Target, a carrier domain-containing protein: MTEAEVDERIRALIEPFNKKGVTITNDTTFANDLEFDSLTVMDFVAEIEDEFDIIISMNQQAEIETYGQLVTAVHKLQGS

Starting design, a 67-residue minibinder: SHRAAVIARLQLYLKKLSDLSNIIRDLEAKIAAGEGGDLPGQKRRLAKKLARLARYAGELEDFIRNN

Here is the predicted structure of the unmutated complex.
Amino acid sequence: MTEAEVDERIRALIEPFNKKGVTITNDTTFANDLEFDSLTVMDFVAEIEDEFDIIISMNQQAEIETYGQLVTAVHKLQGS
Amino acid sequence: SHRAAVIARLQLYLKKLSDLSNIIRDLEAKIAAGEGGDLPGQKRRLAKKLARLARYAGELEDFIRNN
Repeated sequence: MTEAEVDERIRALIEPFNKKGVTITNDTTFANDLEFDSLTVMDFVAEIEDEFDIIISMNQQAEIETYGQLVTAVHKLQGS
Repeated sequence: SHRAAVIARLQLYLKKLSDLSNIIRDLEAKIAAGEGGDLPGQKRRLAKKLARLARYAGELEDFIRNN
């Protein structure tokens, strides 16, 4: 799966969570721009793991602050 | 410093465990009170969250052991 295909799939998954209707770019932050609280982050991460059949460790989650970082991390985890 | 970085990462892991534990307690309380109306679905969500908590606990243990 290409990074662009990963991006497209994640954009579909994030839409129900994007309550504020923020325009999502690679620099969009989950905490500040999207205003995800801990429950939302937990549910969204679970959706990603299920969709891509991957495990995102706590260490990997700690490194992910922006949308672009998530796309890159998911793409990398799928190829491993 | 290395020690400061290790402590900071440990604090992030502990926060994730704490947040997940609180979510689990809230779901358990809702199930016990009969709230939500979808008991089988609530039990499945609880089981998934408990499995995630166990996985996170293992990751924290590995982090402590290796640092």

The site comprised two helical stretches of the target, Ser38 to Asp50 and Met58 to Glu63, and the intervening loop residues Ile55 to Ser57. It mixed nonpolar side chains (Leu39, Met42, Met58) with acidic ones (Asp43, Glu49, Asp50, Glu63), and the binder lay against it with two helices. All structures and effects described here came from computation, and none was measured experimentally. Each round applied one or more swaps to the best binder so far, termed the working design, and was judged against it.

Round 1 tested p.Arg9Tyr in helix 1, where the arginine had hydrogen-bonded to target Asn59 and formed a salt bridge with Glu63. The modelled interaction weakened, and the swap was dropped. The variant could not be placed reliably, but losing the charge pair was a plausible cause.

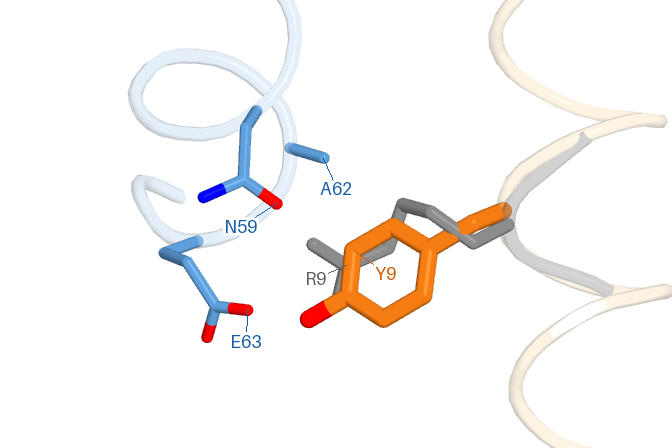
The p.Arg9Tyr variant laid onto the earlier design's pose, with the old side chain in gray, the new one in orange and target Asn59, Ala62 and Glu63 in blue. Only one of the repeated predictions is pictured each time, with dashes for its possible hydrogen bonds; only those that persist from model to model count as bonds in the text.

Round 2 combined p.Arg9Pro with p.Tyr56Phe and p.Glu59Ala in helix 2. Arg9 had engaged target Asn59 and Glu63, while Tyr56 had rested on target Met58 and hydrogen-bonded to Gln61. Binder Glu59 had touched target Ser57 and bonded to the Met58 backbone. The predicted loss was large, and the starting design stayed. No dependable binding mode emerged. Each swap removed a polar group, and proline can distort a helix, but their effects could not be separated.

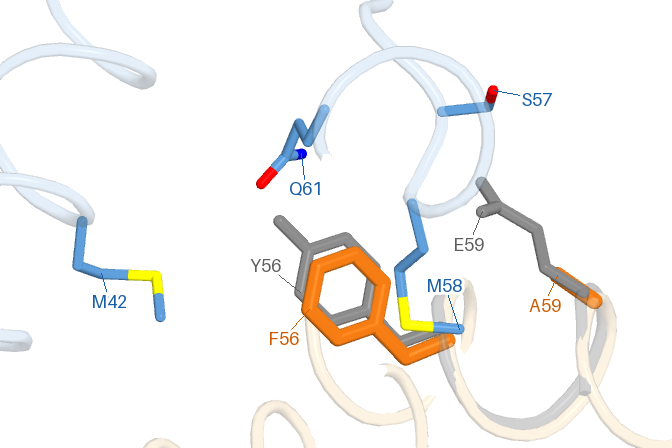
The p.Tyr56Phe and p.Glu59Ala swaps overlaid on the earlier pose, with target Met42, Ser57, Met58 and Gln61.

Round 3 introduced p.Lys16Trp in helix 1. The lysine had lain against target Met58 and Gln61, hydrogen-bonding to the latter. The modelled interaction became much stronger, and the variant became the working design. Trp16 lacked that hydrogen bond but covered target Met58, Gln61 and Ala62, suggesting that a broad ring suited this patch better than a flexible, charged chain. Binder Tyr13 and Arg55 also gained hydrogen bonds to the target backbone.

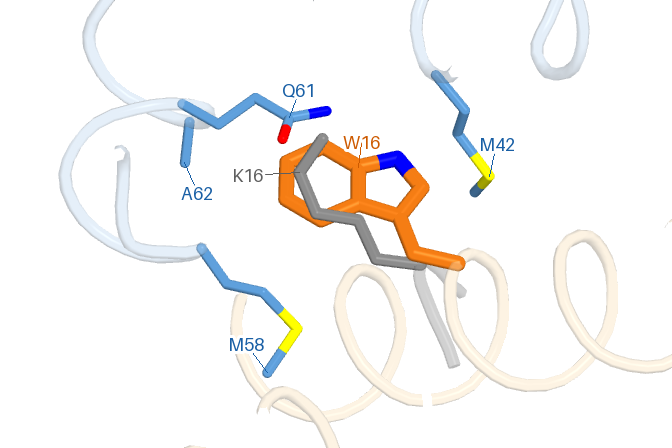
The p.Lys16Trp swap beside target Met42, Met58, Gln61 and Ala62.

In round 4, p.Tyr13Leu replaced a helix 1 tyrosine that had contacted target Met58 and hydrogen-bonded to the side chain and backbone of Asn59. A predicted gain followed, and the swap was kept. Leu13 retained only the contact with target Met58, so nonpolar packing seemed to matter more here than the hydrogen bonds.

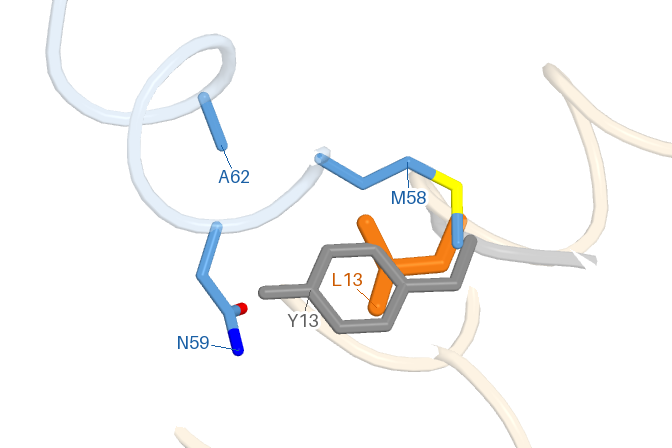
The p.Tyr13Leu swap beside target Met58, Asn59 and Ala62.

Round 5 made p.Leu60Ile in helix 2, where the leucine had only grazed target Met58. The modelled interaction strengthened, and the swap was carried forward. Ile60 now sat against that methionine, as did binder Glu59. The differently branched side chain probably fitted this surface more closely.

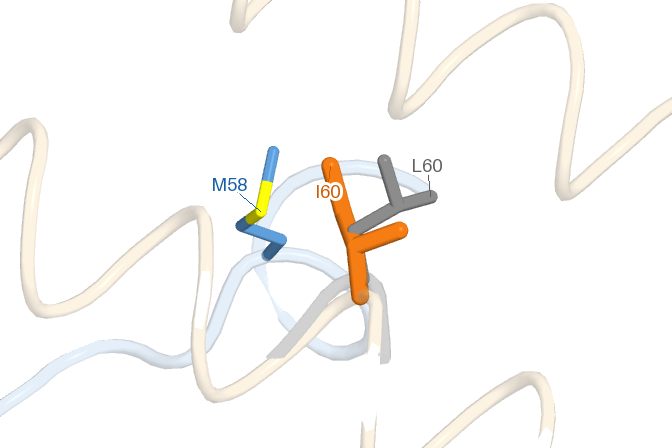
The p.Leu60Ile swap beside target Met58.

Round 6 examined p.Leu53Glu at a helix 2 position with no persistent target contact. The prediction was essentially unchanged, and leucine was retained. The glutamate did not engage the target either, which probably explained the tolerance.

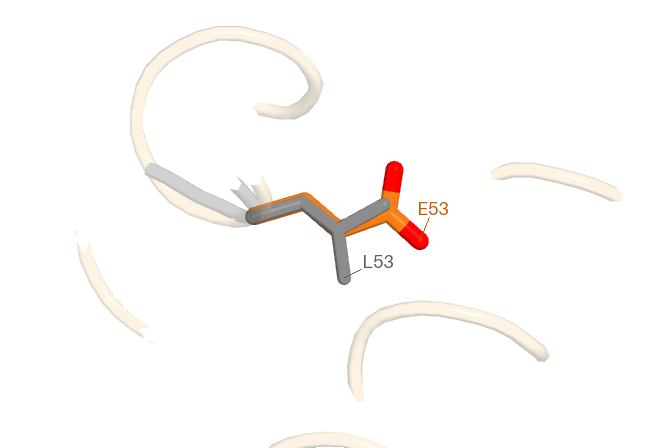
The p.Leu53Glu swap, with no target residue near enough to be drawn.

Round 7 tested p.Arg9Ile. The arginine by then touched target Ala62 as well as bonding to Asn59 and Glu63. The modelled interaction became much weaker, and arginine stayed. As with tyrosine, no trustworthy pose was obtained, consistent with a need for a long, positive side chain opposite target Glu63.

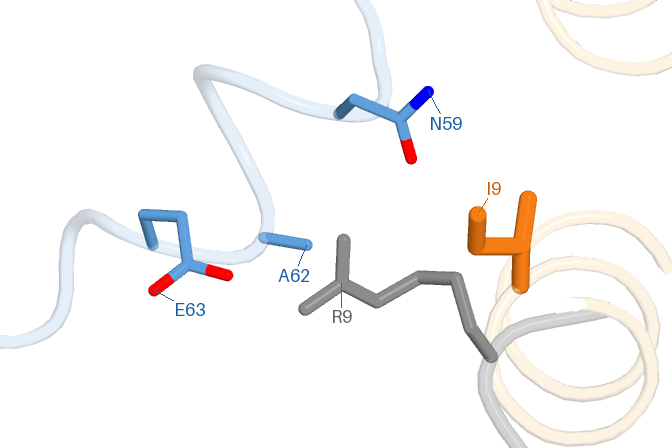
The p.Arg9Ile swap overlaid on the earlier pose, with target Asn59, Ala62 and Glu63.

Round 8 introduced p.Phe63Thr near the end of helix 2, where the phenylalanine had only brushed target Asn59. The swap brought a large predicted loss and was discarded. The binder's placement became uncertain, which so marginal a contact did not explain.

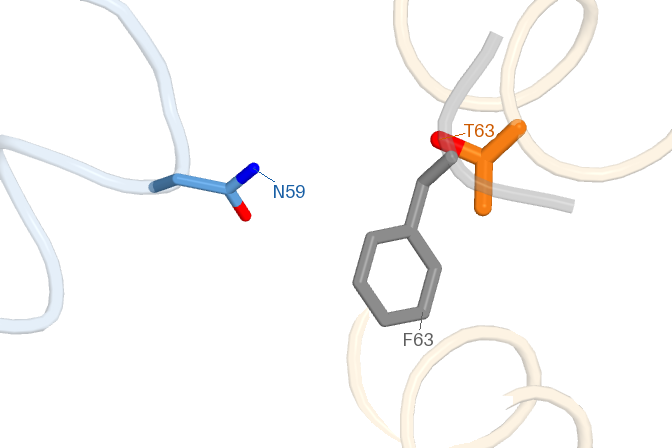
The p.Phe63Thr swap beside target Asn59.

Round 9 replaced the same ring near target Asn59 through p.Phe63Ser. The predicted loss was again large, and phenylalanine remained. This variant also lacked a reliable pose. Both small polar replacements may have removed support that the ring gave to the binder's own helices.

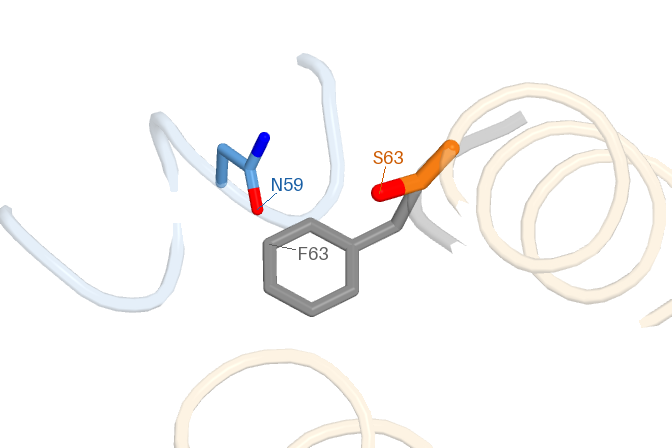
The p.Phe63Ser swap beside target Asn59.

In round 10, p.Tyr56Asn changed the residue that lay on target Met58 and hydrogen-bonded to Gln61. The modelled interaction weakened sharply, and the swap was rejected. Asn56 scarcely reached target Met42 and Met58, and the binder shifted. Despite some new contacts, its Arg9 and Lys49 lost their salt bridges to target Glu63 and Asp43. The tyrosine probably helped to set the binder's orientation.

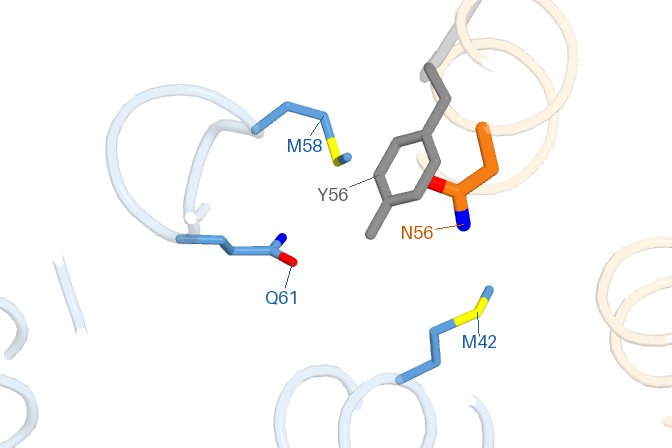
The p.Tyr56Asn swap beside target Met42, Met58 and Gln61.

Round 11 made p.Asp19Leu in helix 1, where the aspartate had touched and hydrogen-bonded to target Ser38. The result was a predicted loss, so aspartate was kept. Leu19 contacted target Ser38 and Met42, but the hydrogen bond disappeared, along with the salt bridge from binder Lys49 to target Asp43. The added packing apparently did not compensate.

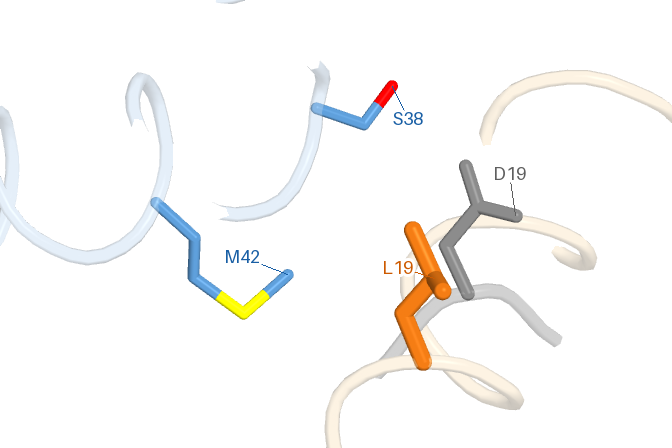
The p.Asp19Leu swap beside target Ser38 and Met42.

Round 12 applied p.Trp16Asn to the ring spanning target Met58, Gln61 and Ala62. A much weaker modelled interaction left tryptophan in place. Asn16 reached only target Met58, supporting the inference that this position needed a large surface.

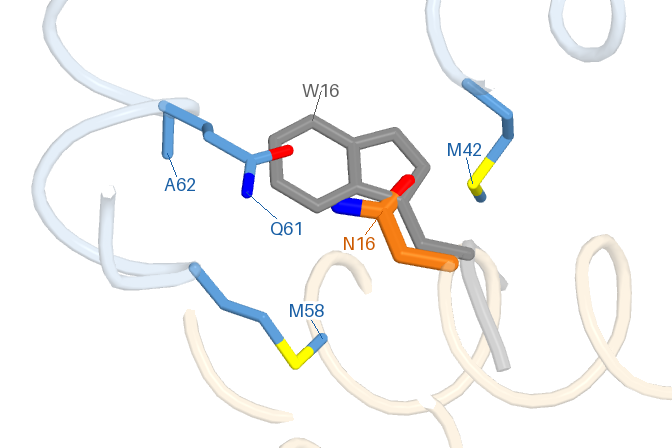
The p.Trp16Asn swap beside target Met42, Met58, Gln61 and Ala62.

Round 13 tested p.Leu20Phe in helix 1, where the leucine had rested against target Met42. The predicted loss was large, and the working design stood. No well-defined complex was obtained, possibly because the rigid ring was too bulky for the space.

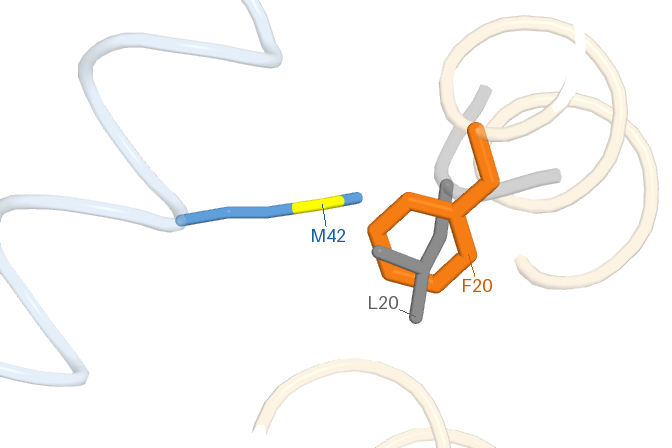
The p.Leu20Phe swap overlaid on the earlier pose, with target Met42.

Round 14 combined p.Leu13Tyr, p.Ile23Phe and p.Asp26Arg in helix 1. Leu13 had contacted target Met58, Ile23 had contacted target Leu39, and Asp26 had lacked a stable target partner. The modelled interaction grew stronger, and all three swaps entered the working design. Tyr13 lay on target Met58 and bonded to the Asn59 backbone. Binder Phe23 sat against target Leu39, which Arg26 just reached. Elsewhere, binder Trp16 and Arg52 gained contact with target Met42, and binder Arg45 paired with target Asp43. No single swap could be credited, and tyrosine had fared worse than leucine in round 4. The added positive charge may have suited the acidic target.

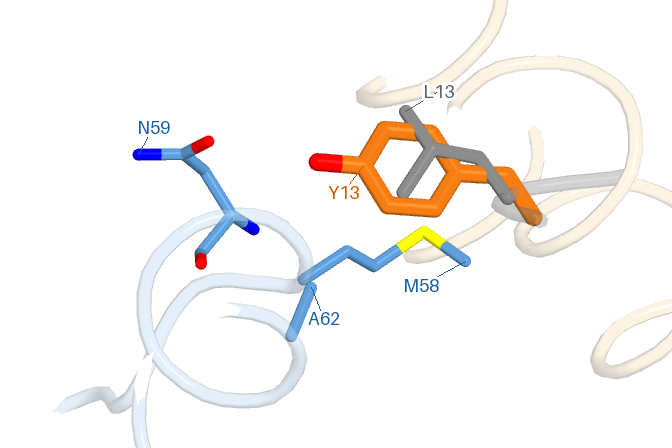
The p.Leu13Tyr swap beside target Met58, Asn59 and Ala62.

Round 15 introduced p.Tyr13His at the residue touching target Met58 and the Asn59 backbone. The modelled interaction held about level, and tyrosine was retained. His13 lay against both target residues without the hydrogen bond, again suggesting that this bond was dispensable.

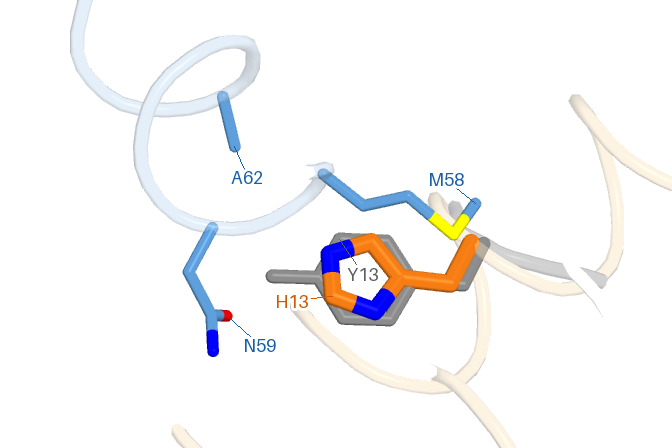
The p.Tyr13His swap beside target Met58, Asn59 and Ala62.

Round 16 combined p.Tyr13Thr, p.Trp16Gln and p.Tyr56Leu. All three rings had contacted target Met58, and between them they also reached target Met42, Asn59, Gln61 and Ala62. A large predicted loss ruled out the set. The variant could not be positioned with confidence, plausibly because so much aromatic packing was removed, although the share of each swap was unresolved.

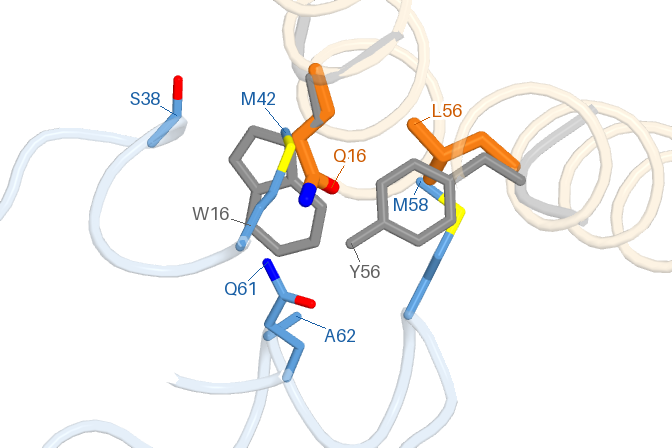
The p.Trp16Gln and p.Tyr56Leu swaps overlaid on the earlier pose, with target Ser38, Met42, Met58, Gln61 and Ala62.

The best design overall came from round 14 and differed from the start by p.Lys16Trp, p.Ile23Phe, p.Asp26Arg and p.Leu60Ile. Its interface was predicted with confidence, and its modelled interaction was much stronger than that of the starting design.

Final design: SHRAAVIARLQLYLKWLSDLSNFIRRLEAKIAAGEGGDLPGQKRRLAKKLARLARYAGEIEDFIRNN

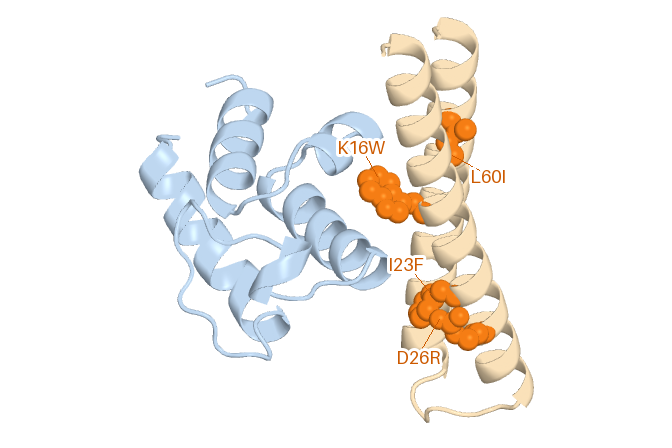
The whole final complex, with the target in pale blue, the binder in pale orange and side chains that differ from the start as orange spheres.

Overall, the predictions favored a binder that covered target Met58 and Met42 with well-fitted nonpolar surface. On the binder, this meant large aromatics at positions 16 and 56, isoleucine at 60 and leucine at 20. Position 13 accepted leucine, tyrosine or histidine, and Phe23 covered target Leu39, although it was never tested alone.

Around that core, the predictions favored binder Arg9 opposite target Glu63 and a hydrogen-bonding Asp19 opposite target Ser38. In the best model, binder Arg45 and Lys49 also paired with target Asp43, binder Arg52 and Arg55 paired with target Glu49, and binder Glu59 bonded to the target backbone, though none of these was tested in isolation. The predictions argued against uncharged replacements for binder Arg9, small polar residues at 16 or 56, leucine at 19 and phenylalanine at 20. They also disfavored small polar replacements for binder Phe63, however little it touched the target.